# Fitting a nanobody to a DUF3168 domain-containing protein

The nanobody covered a surface built from helices and an adjoining proline-containing loop on its target, a DUF3168 domain-containing protein from Pseudomonadota.

Target sequence: MTNASFALQSAVFAALCADETMQSLVGVPPRLYDAVPPNPVFPYAVLGDGSETNAGTATEESSEHILTLTAWSQNGGHAESKSIADAIRFRLNNATLSLDGHALVDLRFVDCDYARQTDGETYSAKLRFRAVTEPI

Starting nanobody (VHH) sequence: QVQLVESGGGLVQAGGSLRLSCVVSGSISSVYTLGWYRQAPGKQRELVAAIASNGYTDYVDSVKGRFTISKDNAKKTVYLQMNSLKPEDTADYFCNLSIYNYGREEVWGQGTQVTVSS

The predicted pose of the binder on its target:
């Protein structure tokens, strides 16, 4: 049986990698990573830290997930990282995704933090999503 | 099990053309990228061209306008049309399949040699 967090990440990666707007922004093959390679080519996006919390009741099993994705850019300002964040938000917010062994009950955008890094050249957009899953 | 078989390489004079083919055998997911990479002696393998399952394409700058990637879904085949060939295009050319289950998973072909004489 596939773990709910694993099934969720797999579905999110597949959805973003298939998305035409993501392809136009982070290339083909898409520069979307779980583990960032050394000296990555900009721009890229990465799945960051997350959590899974029991949200079930005595009679119903359920899990609540927090997912983070971070877009990284070196294109002279916030425009590129914001464009990537918008593409991720558009694809994932309220999305219907097929998870192996689980139902995705809800997938909602929570917030996004935009930052210029201390090197003065790198810009980030860190998105958080909340998901609810139930076993099938 | 997925396998990739390249064909179409060979010796050609500068200014000439070649068409590489890569046949995909086995089952693949609906979300994937097929690509051509090349490696010249003593150099790192580099991406030449890629085509996503939805038809979106990308090319390295040095081949834009000269090379065209395409696929035939019914034949499960990806092609690289190489026109206006130059001696610097000489390399082993490799077909690559990338799929996205949990992280990126890749399958490589055995390669086909392209030699461009001056």
């Amino acid at each position: 049986m596939t773990n709910a967090s694993f099934a969720l990440q797999s579905a999110v990666f597949a959805a973003l990698c298939a998305d035409e707007t993501m392809q136009s922004l982070v290339g083909v093959p898409p520069r979307l990573y779980d583990a960032v390679p050394p000296n990555p080519v900009f721009p890229y996006a990465v799945l960051g830290d997350g959590s899974e919390t029991n949200a079930g009741t005595a009679t119903e099993e359920s899990s609540e997930h927090i997912l983070t994705l971070t877009a990284w850019s070196q294109n002279g300002g916030h425009a590129e990282s914001k464009s990537i964040a918008d593409a991720i938000r558009f694809r994932l917010n309220n999305a219907t995704l097929s998870l192996d062994g689980h139902a995705l009950v809800d997938l909602r955008f929570v917030d996004c933090d935009y930052a210029r890094q201390t090197d003065g050249e790198t810009y980030s957009a860190k998105l958080r999503f909340r998901a609810v899953t139930e076993p099938i | 099990q997925v396998q990739l078989v390249e064909s179409g390489g060979g010796l050609v004079q500068a200014g000439g053309s070649l068409r590489l083919s890569c046949v995909v055998s086995g089952s693949i997911s609906s979300v994937y990228t097929l690509g051509w990479y090349r490696q010249a002696p003593g150099k790192q393998r580099e991406l030449v061209a890629a085509i996503a399952s939805n038809g979106y394409t990308d090319y390295v700058d040095s081949v834009k306008g000269r090379f065209t990637i395409s696929k035939d879904n019914a034949k499960k085949t990806v092609y690289l049309q190489m026109n206006s060939l130059k001696p610097e295009d000489t390399a082993d050319y490799f077909c690559n399949l990338s799929i996205y289950n949990y992280g990126r998973e890749e399958v490589w072909g055995q390669g086909t040699q392209v030699t461009v004489s001056s």

Residues are numbered sequentially along each chain, without an antibody numbering scheme. The target's helices contributed F6, Q9, S10, F13, A14, C17, A18, E20, Q23 and S24 to the site, and its loop contributed G27, V28, P29, P30, L32, Y33 and D34.

All structures and effects on binding were computed, and none was measured. Each candidate was made from the best design so far, called the baseline, and compared with it.

## 1. V31Y

Binder V31, in CDR1, rested against target C17 and A18. Its mutation to tyrosine was a predicted loss for binding. No reliable arrangement of the complex emerged, perhaps because the aromatic ring needed more room than this helix face offered.

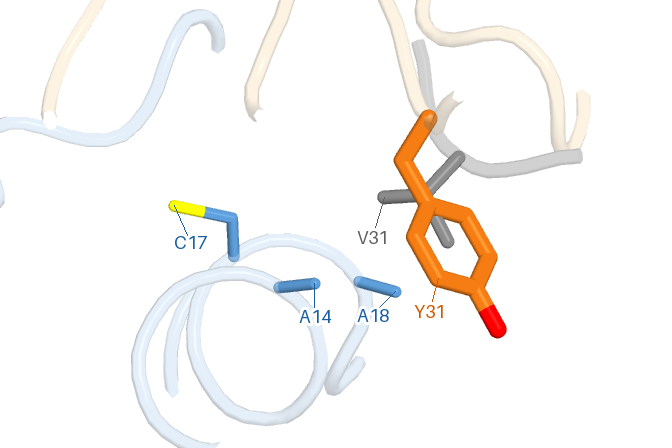
V31Y is shown with the old side chain in gray, the new one in orange and target A14, C17 and A18 in blue. Each close-up shows one of several predicted models, with close polar atoms joined by dashes; the text counts only contacts that most of the models share.

## 2. A52Y and Y102T

Binder A52, in CDR2, grazed target Q23 and V28, while Y102, in CDR3, lay against target F6 and Q9 and hydrogen-bonded to Q9. Relative to the baseline, predicted binding deteriorated. The binder's placement became uncertain. Crowding at position 52 or loss of the tyrosine contacts at 102 could have been responsible.

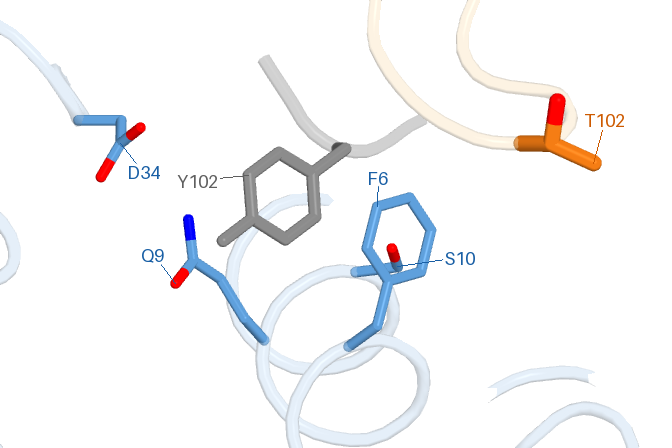
Y102T is laid onto the earlier pose beside target F6, Q9, S10 and D34.

## 3. A52Y and Y56M

Here A52Y, at the edge of target Q23 and V28, accompanied a mutation of CDR2 residue Y56, which spanned target E20, Q23, S24 and V28. Under this pair, interaction was predicted to be disfavoured. No dependable contacts could be assigned. Bulk at position 52 was again a suspect, but it was never tested alone.

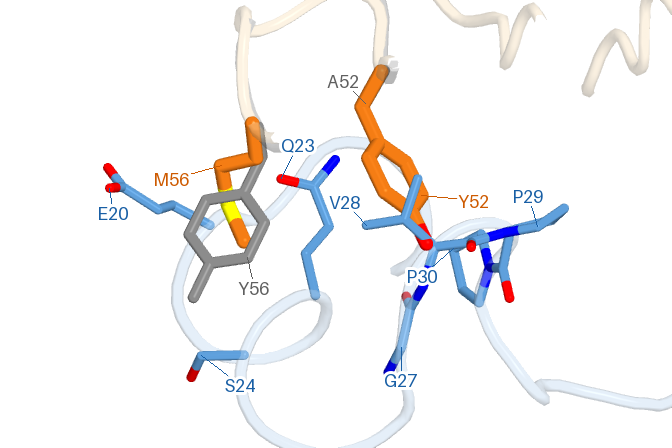
Y56M and A52Y are laid onto the earlier pose near target E20, Q23, S24 and V28.

## 4. A50F

The methyl group of binder A50, in CDR2, touched target V28. When phenylalanine was tried, modelled binding dropped. The complex could not be placed with confidence. Since alanine already reached the target loop, a much larger side chain probably held the surfaces apart.

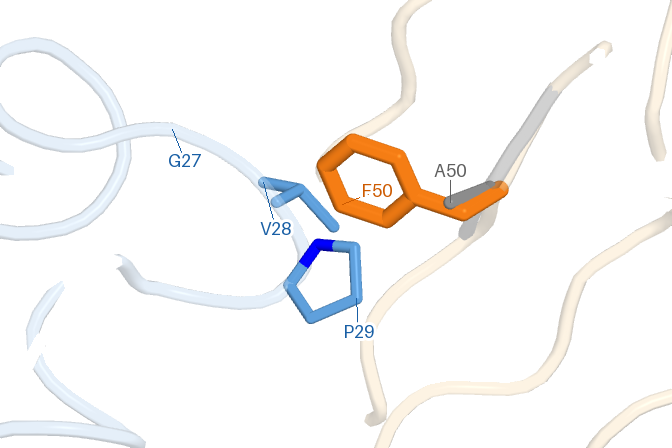
A50F is superimposed on the earlier pose beside target G27, V28 and P29.

## 5. N54V and Y56Q

In CDR2, N54 hydrogen-bonded to target Q23 and the backbone of target A18, while binder Y56 covered target E20, Q23, S24 and V28. The double mutation amounted to a loss for predicted binding, and its geometry was unresolved. Valine cannot form side-chain hydrogen bonds, a plausible cost, although the mutation at 56 may also have contributed.

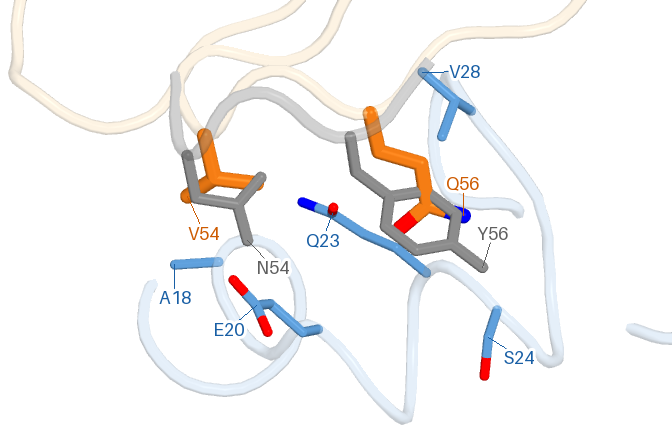
Y56Q and N54V appear with target A18, E20, Q23, S24 and V28.

## 6. V31M

Methionine replaced the CDR1 valine that met target C17 and A18. Against the baseline, computed binding weakened, and no trustworthy pose was found. Both a flexible chain and an aromatic ring had now fared worse here, suggesting that the position suited a compact residue.

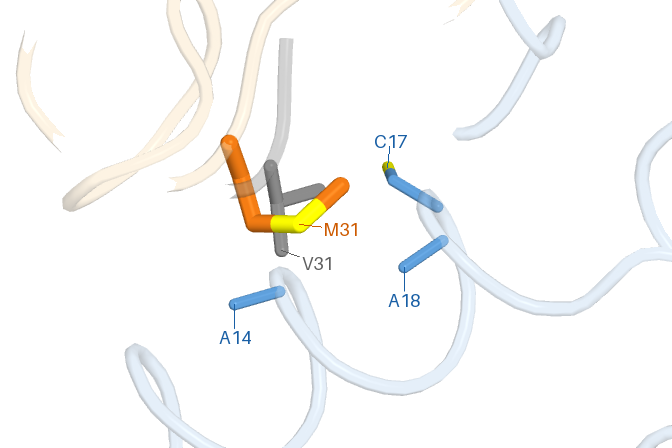
V31M is shown beside target A14, C17 and A18.

## 7. N54E and Y102G

Binder N54 had bonded to target A18 and Q23, and binder Y102 had engaged target F6 and Q9. With both mutated, interaction was expected to be disfavoured. The new contacts were uncertain. Glutamate cannot donate hydrogen bonds as asparagine does, and glycine removes the ring while loosening the backbone, so either could have hurt.

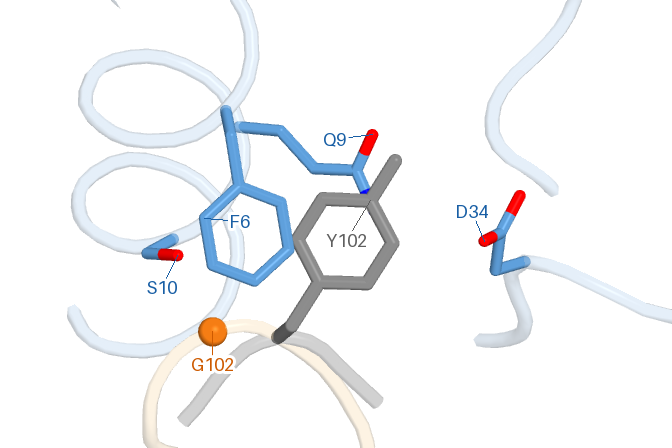
Y102G appears with target F6, Q9, S10 and D34.

## 8. N101T and R104P

Within CDR3, N101 brushed target S10 and R104 leaned on target P29. Trying threonine and proline together lowered modelled binding and left no convincing bound arrangement. Proline restricts the backbone and may have distorted CDR3, but its effect could not be separated from that of N101T.

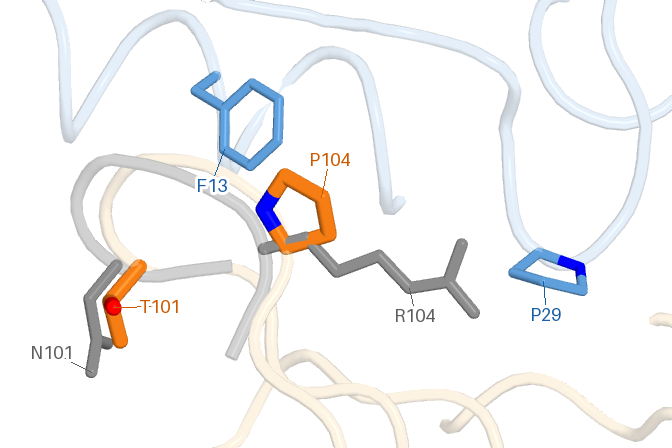
R104P and N101T are drawn with target F13 and P29.

## 9. N101R and Y102L

These mutations altered binder N101, in marginal contact with target S10, and binder Y102, the partner of target F6 and Q9. The result was a computed loss for binding, with no reliable pose. Leucine lacks the ring and hydroxyl of tyrosine, which may have mattered. However, every replacement of Y102 had come with a second mutation.

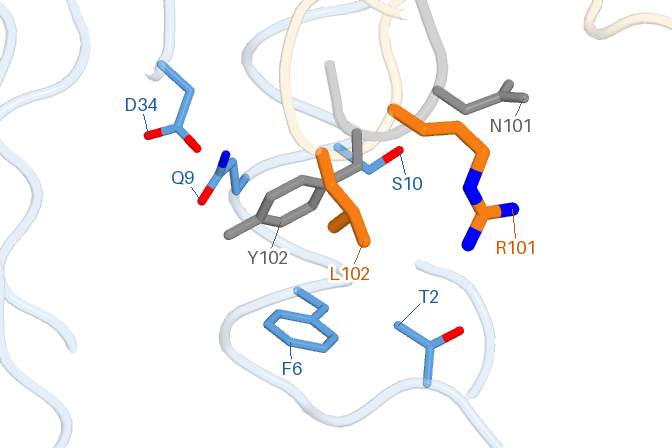
Y102L and N101R are shown with target T2, F6, Q9, S10 and D34.

## 10. Y56W

Tryptophan replaced the CDR2 tyrosine lying across target E20, Q23, S24 and V28. Relative to the baseline, predicted binding declined, and the binder's position was ill defined. A larger aromatic group may have fitted poorly against this mostly polar patch.

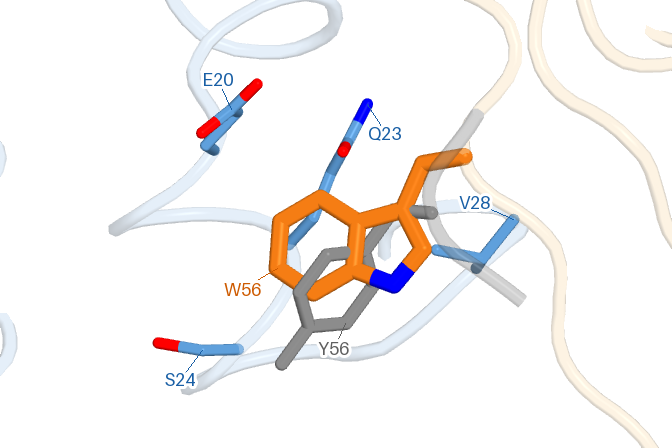
Y56W appears beside target E20, Q23, S24 and V28.

## 11. T33E

Binder T33, in CDR1, sat against target P29. Under T33E, the modelled interaction was disfavoured. No firm contacts emerged, but a likely difficulty was the cost of stripping water from a carboxylate beside a nonpolar proline ring.

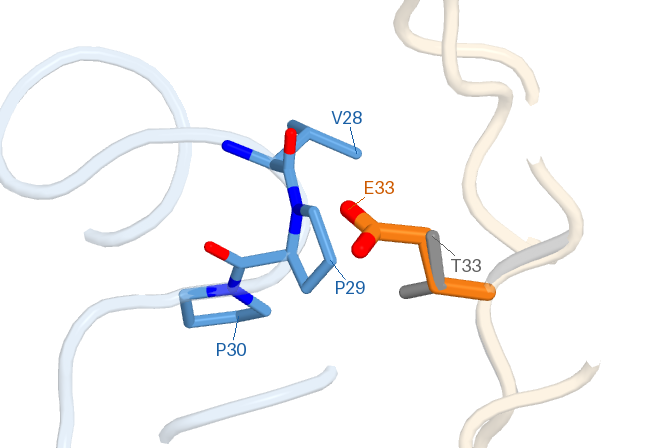
T33E is laid onto the earlier pose near target V28, P29 and P30.

## 12. R104I

This mutation changed only the CDR3 arginine that rested on target P29. With isoleucine tried in its place, computed binding fell, and the pose was uncertain. Hydrophobicity apparently could not substitute for the reach or polar tip of arginine. The starting design remained the baseline.

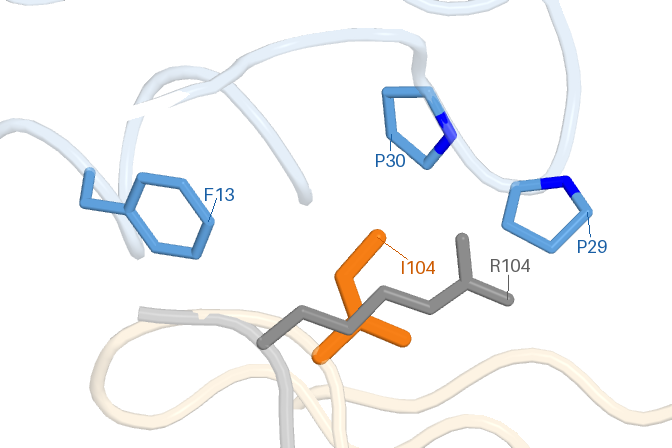
R104I is drawn with target F13, P29 and P30.

## 13. S98Q

Binder S98, in CDR3, made no consistent contact with the target. Its mutation to glutamine was a large predicted gain for binding, and the candidate became the baseline.

Q98 reached target P29, and binder R104 gained hydrogen bonds to the backbone of target P30 and L32. The longer side chain probably filled unused space and helped settle CDR3 against the target loop. The benefit of a mutation can thus include contacts made by another residue.

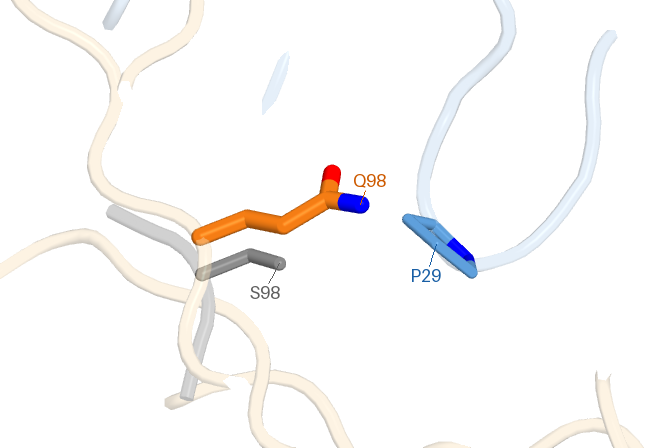
S98Q is shown beside target P29.

## 14. D58E and R104K

In the new baseline, CDR2 residue D58 touched target V28, and binder R104 bonded to the backbone of target P30 and L32. Relative to that design, predicted binding deteriorated, so neither mutation was kept.

Binder E58 contacted target G27 and V28 and hydrogen-bonded to the V28 backbone. Binder K104 lay against target F13 and Y33 and kept the bond to P30, but lost the one to L32. Lysine may have bridged the backbone less well than the broad guanidinium group of arginine, although D58E could have shared the blame.

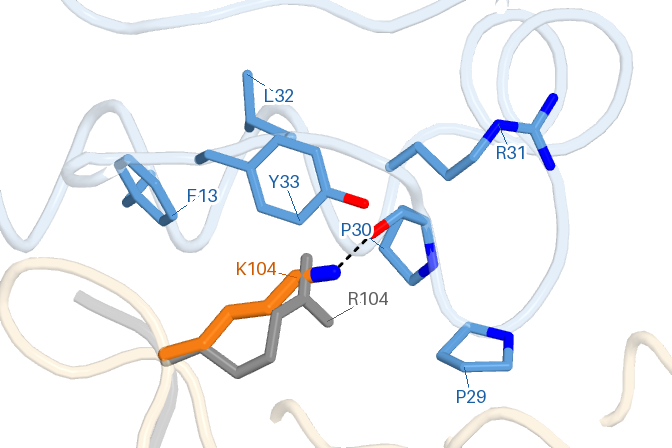
R104K appears with target F13 and the stretch from P29 to Y33.

## 15. Y100I

Binder Y100, in CDR3, nestled against target F13, C17 and P30. Under Y100I, interaction was predicted to be strongly disfavoured, and the baseline stood. No credible placement was obtained. The tyrosine had spanned helix and loop, a distance that the shorter, branched isoleucine probably could not cover.

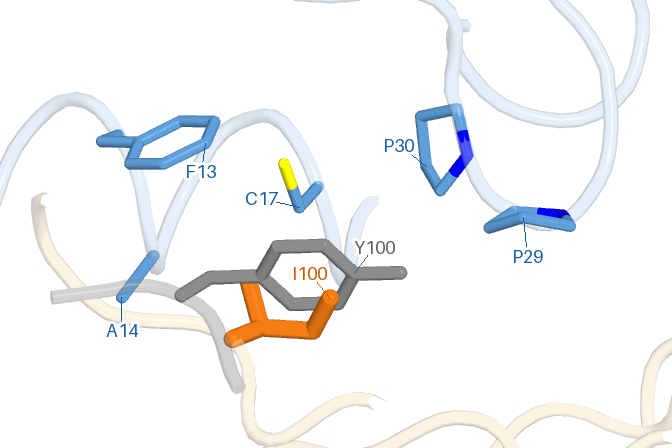
Y100I is shown with target F13, A14, C17, P29 and P30.

## 16. Y56R and T57S

In CDR2, Y56 now touched target Q23 and V28, while its neighbour T57 had no persistent target contact. When the pair was tried, modelled binding rose, and both mutations joined S98Q in the baseline.

Binder R56 lay along target Q23, S24 and V28, and binder S57 still made no regular contact. Arginine may have preserved packing while bringing positive charge near target E20, which methionine, glutamine and tryptophan could not offer. Those were tested on an earlier baseline, however, and neither new mutation was isolated.

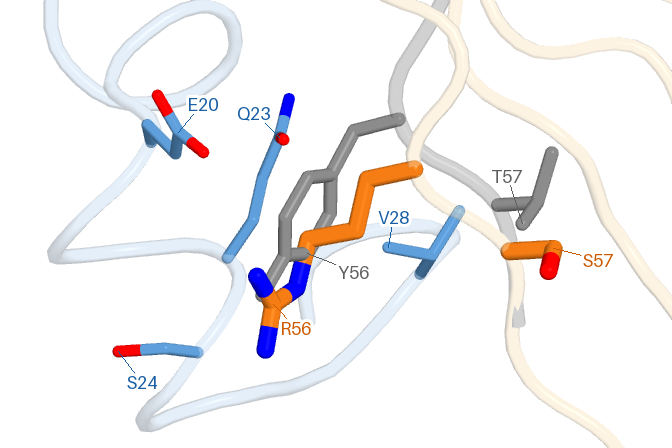
Y56R and T57S are drawn with target E20, Q23, S24 and V28.

## 17. G103D

Binder G103, in CDR3, only skimmed target F13. Its mutation to aspartate was a gain for predicted binding and was carried forward. D103 sat close to target D34, where like charges would ordinarily repel, so the contacts did not explain the improvement.

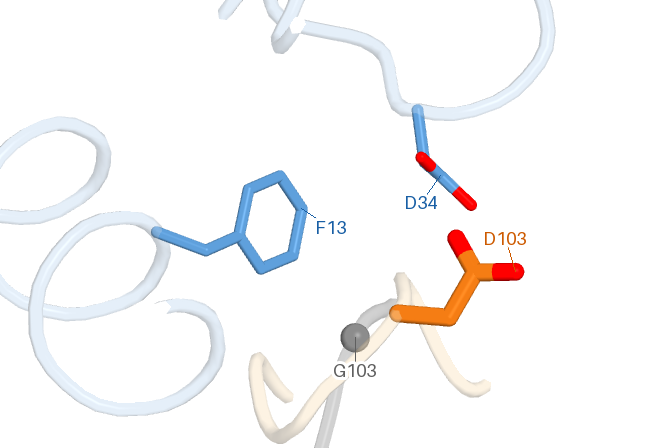
G103D appears beside target F13 and D34.

## The resulting design

The best design carried Y56R, T57S, S98Q and G103D. Its predicted binding was far better than that of the starting nanobody, and its confidently modelled interface included a salt bridge between binder R56 and target E20.

Final sequence: QVQLVESGGGLVQAGGSLRLSCVVSGSISSVYTLGWYRQAPGKQRELVAAIASNGRSDYVDSVKGRFTISKDNAKKTVYLQMNSLKPEDTADYFCNLQIYNYDREEVWGQGTQVTVSS

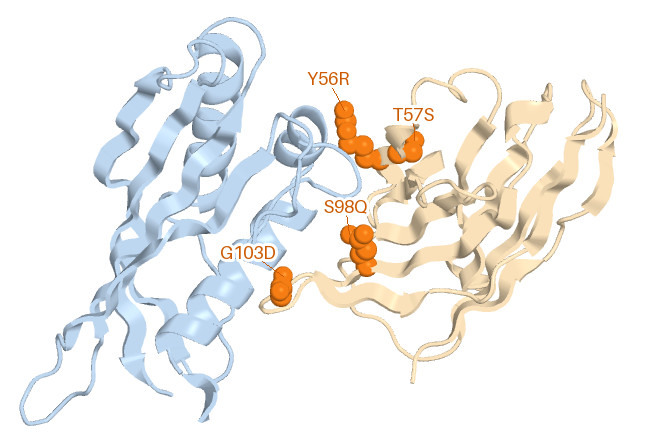
The whole final complex shows the target in pale blue and the binder in pale orange, with side chains that differ from the start as orange spheres.

## What the target wanted from a binder

The predictions favoured a close fit around the target loop. Binder T33, framework L47 and Q98 surrounded target P29, with glutamine at 98 giving the largest gain, while binder A50 and D58 met target V28. Arginine at binder position 104 supplied hydrogen bonds to the loop backbone.

Along the helices, the predictions favoured tyrosine at binder position 100, against target F13 and C17, and compact valine at 31, against target A18. Paired mutations gave less direct support for binder N54 as a hydrogen-bond partner of target Q23, binder Y102 against target F6 and Q9, and a long, positive side chain at binder position 56, accompanied by S57. Aspartate at 103 was favoured without an evident reason.

The binder changes to avoid, according to the predictions, were extra bulk at 31 and 50 and possibly 52, glutamate at 33, tryptophan at 56, and isoleucine in place of Y100 or R104.